Q: The target is a tail assembly protein from an unclassified Bequatrovirus, possibly just one domain: MDREVNFKHRYWIFETYEYYPLGGLDDITFTTDSEEEAREYFHLTSKGDAILLFDSEERVYIKRKGLYI

The starting binder is an antibody Fv: VH: QVQLQHSGGGLEQPGGSLRISCAASGFTVSSSYMSWVRQAPGKGLQWVSTIYGYSDTAHYADSVRGRFTVSRDTSKNMVYLQMNSLRVEDTALYYCVKGEYALDFWGQGTLVTVSS VL: DIQMTQSPATLSVSPGETVTLSCRASQSLFNDLAWYRHKAGQAPMILVSGASTRASGAPARFSGSGYGTEFTLTITSLQSEDFAVYYCLQNYGELYTFGQGTKVEVK

The predicted pose of the binder on its target:
Amino acid sequence: MDREVNFKHRYWIFETYEYYPLGGLDDITFTTDSEEEAREYFHLTSKGDAILLFDSEERVYIKRKGLYI
Amino acid sequence: QVQLQHSGGGLEQPGGSLRISCAASGFTVSSSYMSWVRQAPGKGLQWVSTIYGYSDTAHYADSVRGRFTVSRDTSKNMVYLQMNSLRVEDTALYYCVKGEYALDFWGQGTLVTVSS
Amino acid sequence: DIQMTQSPATLSVSPGETVTLSCRASQSLFNDLAWYRHKAGQAPMILVSGASTRASGAPARFSGSGYGTEFTLTITSLQSEDFAVYYCLQNYGELYTFGQGTKVEVK
Repeated sequence: MDREVNFKHRYWIFETYEYYPLGGLDDITFTTDSEEEAREYFHLTSKGDAILLFDSEERVYIKRKGLYI
Repeated sequence: QVQLQHSGGGLEQPGGSLRISCAASGFTVSSSYMSWVRQAPGKGLQWVSTIYGYSDTAHYADSVRGRFTVSRDTSKNMVYLQMNSLRVEDTALYYCVKGEYALDFWGQGTLVTVSS
Repeated sequence: DIQMTQSPATLSVSPGETVTLSCRASQSLFNDLAWYRHKAGQAPMILVSGASTRASGAPARFSGSGYGTEFTLTITSLQSEDFAVYYCLQNYGELYTFGQGTKVEVK
């Protein structure tokens, strides 16, 4: 798994857990400037109880799945 | 608690214009996906448009692109759908919807009727 | 454009029965599929998001399954409020698409 995290990237993936999350920005497991790559990662990852895709330029979560948080 | 209150529906003639509105409470429209979905008499649900993000990015179904404009007023926590060049097939119950995981929280709808 | 096809168009069943509704997509959605119940005179209610995640507030008798292009909604022990129209929705891309609906009616 590619674990590149760079907060200068536009798109951030959070993978978090109902119990014992790392917390906040520490739950970010992947970042990229490519929307296509971000959406692919979001769809293919199975880690965590909840997965969120954040667009830092639009300042909104554009995808969510898993446990309702 | 998420609440979505509709206003602005009514009767118009083909070629006319109408703006419908959705007042939101319990969340901030500027940080959410907000959508319009409609249902024509005797038909199924049809997604119409979505607005989201800091730059007010908007997307439209082909059937309304160029005629409808979705917008929002963050100071009033309102979402609008400006409907121009109305056609009889635009007759429908229009729902304002807040998105999170999909189309999650729905208003009760407002009726728009387009007839000669 | 992603096309969504629901089957059957109409299902006649008795209260208490278990039913399975189907939804097919013209391309892979992964799991970006939601299910809705729409009773006449009411707003649609989300039942399932992400193909298999039951939405907050949805009754436990609803369960979703599927991945890619084929999806199902199962309703165990139908209640009176379940005689309604059901829609699937793809929210994979920026342009959403509903299926045409499945009407579940009393036999």

Where is the site?

A: It spans helical residues including E35, R39, H43 and L44, strand residues including R10, D55 and R59 to K65, and loops around E58 and Y68. Target residues carry no prefix, while H: and L: mark the antibody's heavy and light chains, each numbered sequentially. Every structure and every effect on binding here comes from computation, not experiment.

Q: What does L:N91R + L:Y92Q, in CDR-L3, do?

A: It is predicted to be strongly deleterious. In the parent sequence, the L:N91 backbone hydrogen-bonds to K63 and L:Y92 rests against H43. The variant cannot be placed reliably, but arginine near K63 plausibly brings repulsion.

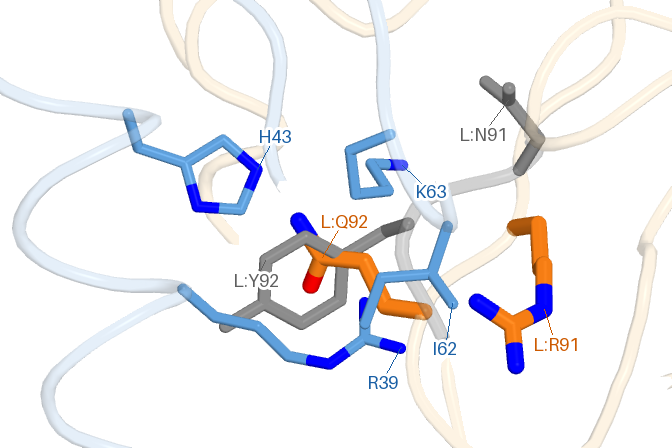
L:N91R + L:Y92Q overlaid on the parent pose near R39, H43, I62 and K63, with old side chains gray, new ones orange and target residues blue. Only one of the repeated predictions is pictured each time, with dashes for its possible hydrogen bonds; a bond that most other predictions lack is treated as absent in the text.

Q: And H:G53Y + H:Y101Q, in CDR-H2 and CDR-H3?

A: This is inferior by the score. H:Y101 lies against R64, K65 and Y68 and hydrogen-bonds to the L67 and I69 backbone, whereas glutamine only grazes that region. H:Y53 reaches Y61 and R64, but the antibody moves and H:Y54 loses its backbone bonds to E58.

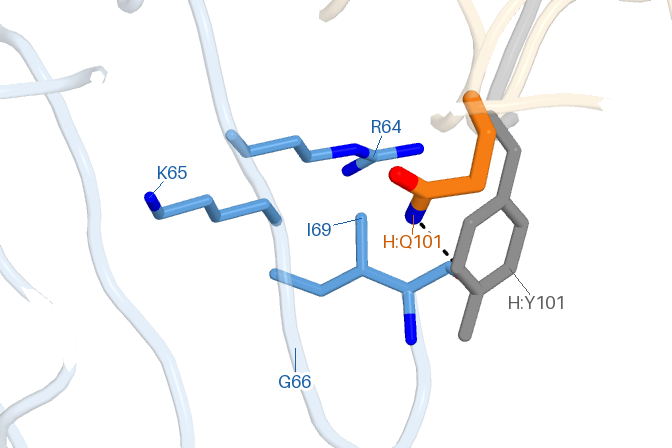
H:Y101Q in the variant's pose, with R64, K65, G66 and I69.

Q: What about H:Y101R + L:Y92M?

A: A much weaker binder is expected, with no dependable pose. Both aromatic contacts are removed, and arginine may be unwelcome beside the positive R64 and K65.

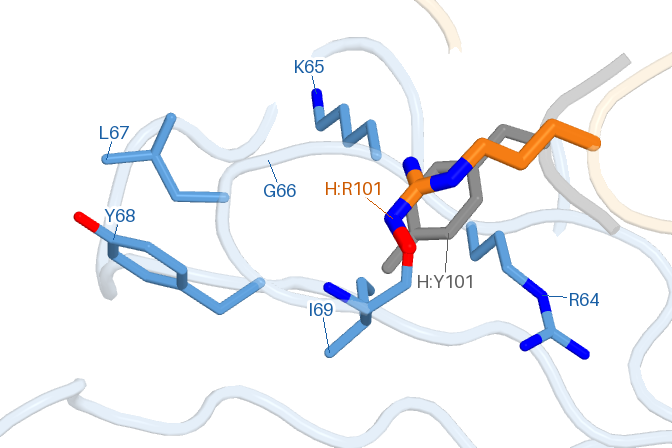
H:Y101R beside target residues R64 to I69.

Q: How does H:Y54D + L:N31D fare?

A: It is predicted to be damaging. The antibody docks differently, with L:D31 in CDR-L1 gaining a salt bridge to K63 and a hydrogen bond to H43. However, H:D54 loses the tyrosine's hold on E58 and R59, perhaps because E58 repels another acid.

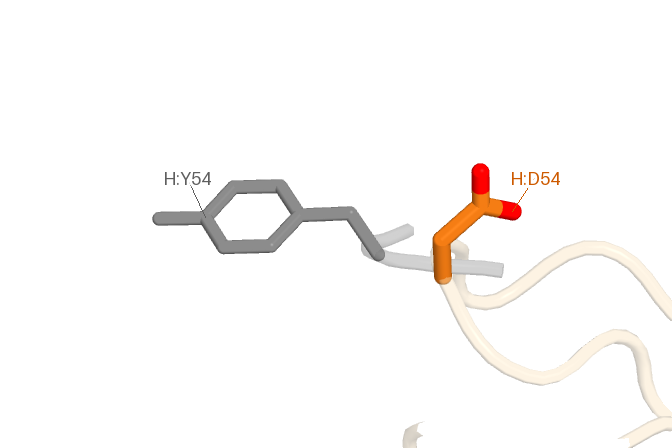
H:Y54D in the variant's pose, with no target residue near enough to draw.

Q: What happens with H:G53A + L:Y92R?

A: The pair is far inferior by the score and yields no trustworthy pose. Even a methyl group might disturb the turn at H:G53, beside E58 and V60, while arginine trades the ring against H43 for positive charge near R39.

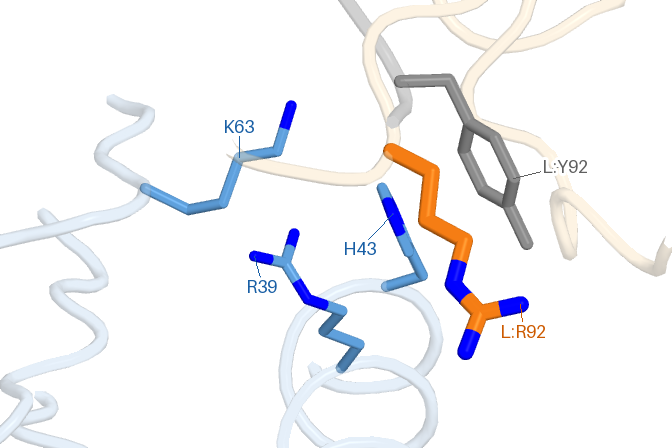
L:Y92R with R39, H43 and K63.

Q: And H:Y54M + L:R54S?

A: This is predicted to be neutral, so the parent sequence stays. Methionine preserves the backbone bonds to E58 and the packing against E58 and R59, suggesting that the ring is dispensable. In CDR-L2, serine merely brushes Y68, as the arginine does.

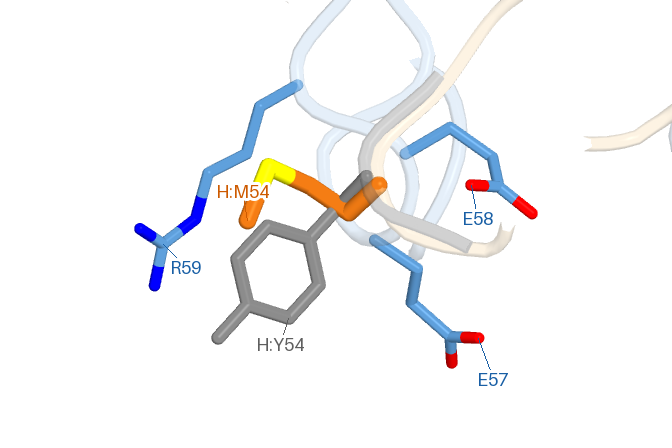
H:Y54M with E57, E58 and R59.

Q: What comes of H:Y33R + H:T57V?

A: It is expected to be a weaker binder. H:Y33, in CDR-H1, covers the hydrophobic V60 and I62, while arginine instead bonds to the backbone of Y61 and I62. Valine touches V60 but lacks the hydroxyl that lets H:T57 bond to E58. The antibody slides, and H:Y54 also lets go of E58.

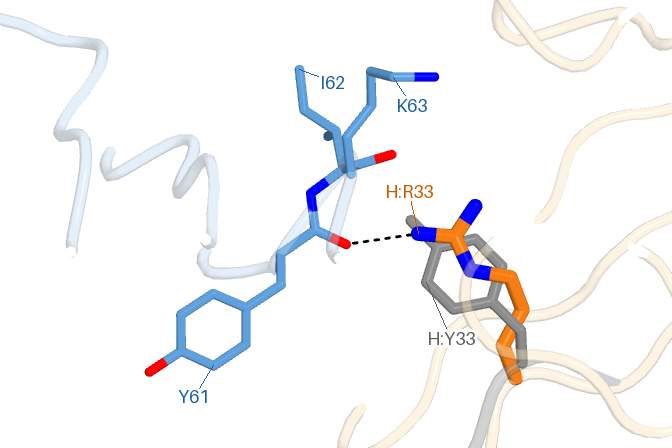
H:Y33R in the variant's pose, with Y61, I62 and K63.

Q: How about L:L29I + L:N91T?

A: The step is predicted to be severely damaging, leaving the pose uncertain. L:L29 has no lasting target contact and L:N91 binds K63 through its backbone, so contacts explain little. Branching near the backbone may distort these loops.

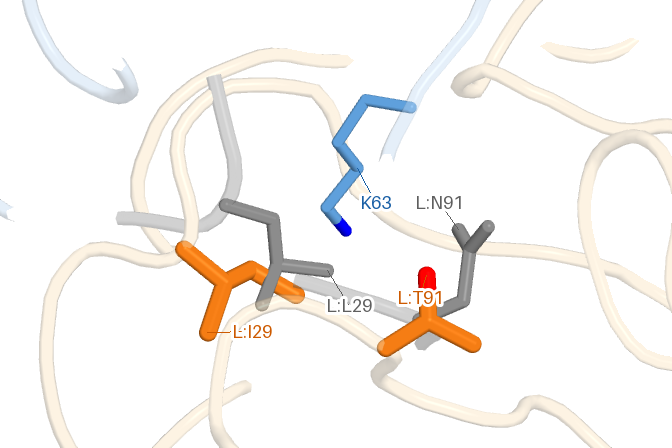
L:L29I + L:N91T with K63.

Q: And L:F30W + L:N91M?

A: This is predicted to be deleterious. Tryptophan sits against H43 and L44 just as phenylalanine does, and L:M91 keeps the backbone bond to K63. The contacts do not account for the decline.

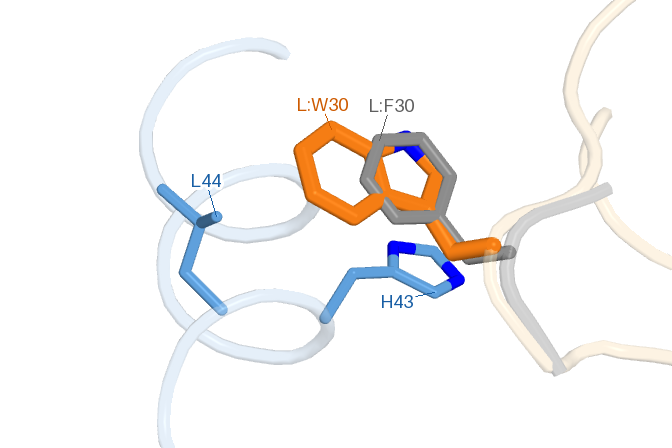
L:F30W with H43 and L44.

Q: What does H:Y54D + L:F30Y give?

A: A far weaker binder is expected, and no convincing pose emerges. L:Y30 adds only a hydroxyl to the ring facing H43 and L44. Suspicion falls on placing aspartate near E58 again, though neither replacement is tested alone.

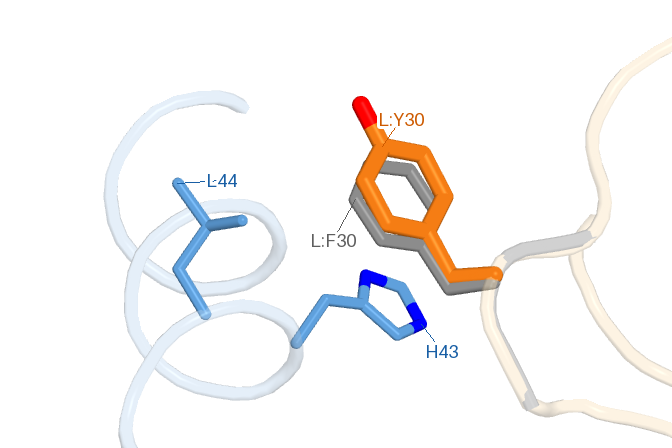
L:F30Y overlaid on the parent pose, with H43 and L44.

Q: What about H:Y101I + L:F30S?

A: It is predicted to be highly deleterious, with the docking unresolved. Isoleucine has no side-chain group to bond to the L67 and I69 backbone, and serine is probably too small to cover H43 and L44.

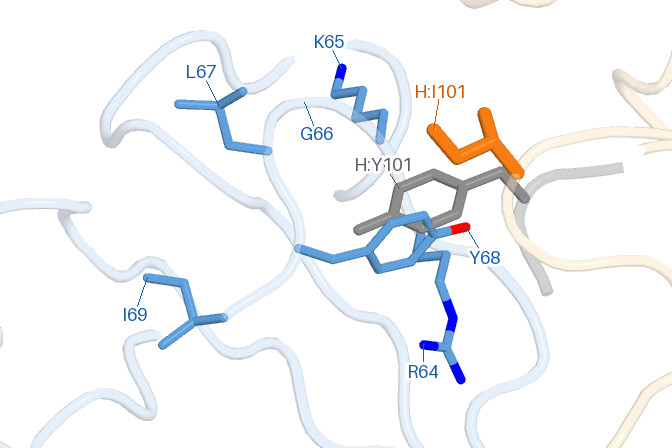
H:Y101I with target residues R64 to I69.

Q: And H:S31M + H:G53N?

A: By the score, it is inferior. Methionine loses serine's faint contact with V60, and asparagine only skims V60 and R64. As the antibody repositions, H:Y33 leaves its packing against V60 and I62, and H:Y54 loses its backbone-to-backbone bond with E58. The loop's shape may depend on glycine.

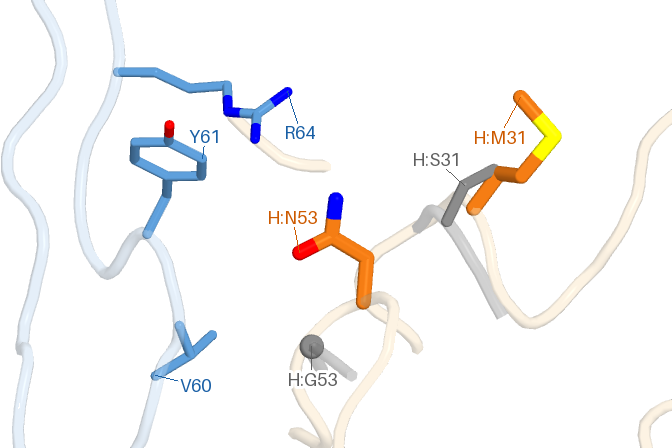
H:S31M + H:G53N in the variant's pose, with V60, Y61 and R64.

Q: How does H:Y101I + L:F30L do?

A: This is predicted to be very damaging, again without a reliable pose. Leucine offers H43 and L44 more hydrophobic surface than serine, yet brings no rescue. Losing H:Y101 could explain both results, although both also remove the L:F30 ring.

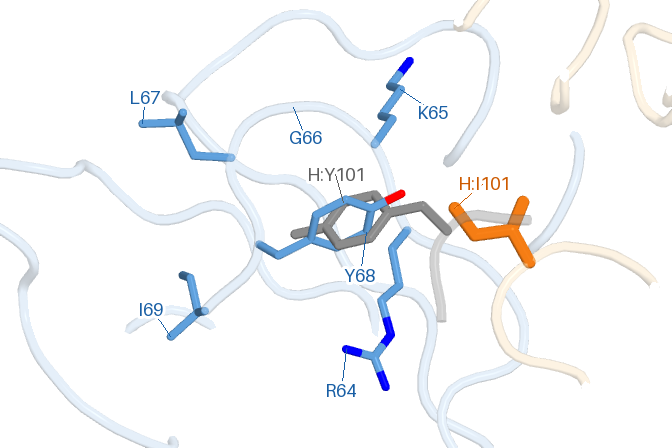
H:Y101I next to the stretch from R64 to I69.

Q: What about H:Y33M + L:F30Y?

A: It is predicted to be beneficial and becomes the parent sequence. Methionine keeps I62 but releases V60, while H:Y52 settles against both, perhaps accommodated by the slimmer neighbor. L:Y30 retains H43 and L44, and the L:Y92 backbone gains a bond to K63. Credit cannot be divided, but L:F30Y now looks less likely to explain the earlier loss with H:Y54D.

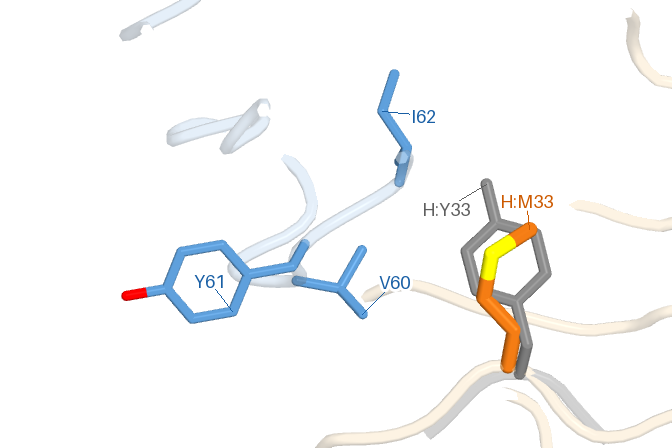
H:Y33M with V60, Y61 and I62.

Q: And H:Y52R + H:S55I, both in CDR-H2?

A: This is superior by the score and is carried forward. Arginine gives up V60, keeps I62, touches E58 and forms salt bridges with E35 and D55, which may outweigh its closeness to the positive R10 and R39. Isoleucine exchanges serine's side-chain bond to E58 for packing, while keeping the backbone bond. The backbones of H:G53, H:D56 and H:T57 now also bond to E58, though L:Y92 loses its bond to K63.

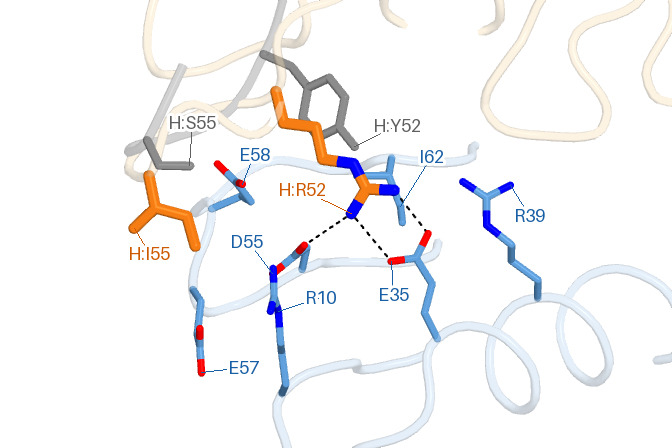
H:Y52R + H:S55I with R10, E35, R39, D55, E57, E58 and I62.

Q: Which design is best overall?

A: The one carrying H:Y33M + H:Y52R + H:S55I + L:F30Y, which has a confidently modelled interface and is expected to be a much stronger binder than the start: VH: QVQLQHSGGGLEQPGGSLRISCAASGFTVSSSMMSWVRQAPGKGLQWVSTIRGYIDTAHYADSVRGRFTVSRDTSKNMVYLQMNSLRVEDTALYYCVKGEYALDFWGQGTLVTVSS VL: DIQMTQSPATLSVSPGETVTLSCRASQSLYNDLAWYRHKAGQAPMILVSGASTRASGAPARFSGSGYGTEFTLTITSLQSEDFAVYYCLQNYGELYTFGQGTKVEVK

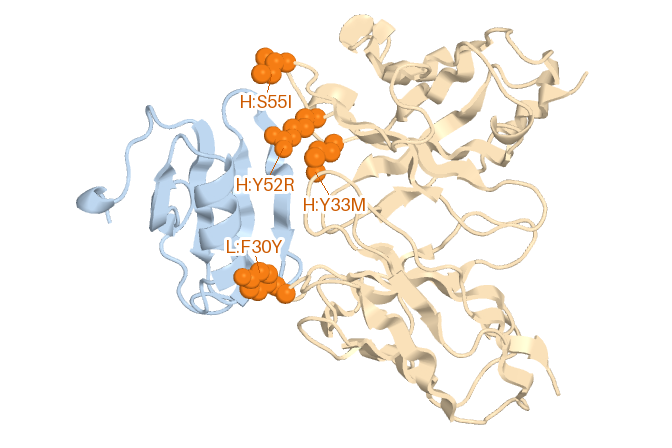
The whole final complex, with the target pale blue, the binder pale orange and the replaced side chains as orange spheres.

Q: What does this target want from a binder?

A: The predictions favor a CDR-H2 loop that surrounds E58 with backbone hydrogen bonds, with glycine at H:53, tyrosine or methionine at H:54, isoleucine at H:55 and threonine at H:57. They favor arginine at H:52 for E35 and D55, methionine at H:33 against I62, and tyrosine at H:101 to combine packing with bonds to the backbone around Y68. On the light chain, they favor the rings of L:Y30 and L:Y92 against H43, with L:D32 and L:N91 holding K63.

They disfavor aspartate at H:54, arginine at H:33, and the tested replacements of H:G53, H:Y101, L:N91 and L:Y92. Since all replacements come in pairs, each single-position preference remains an inference.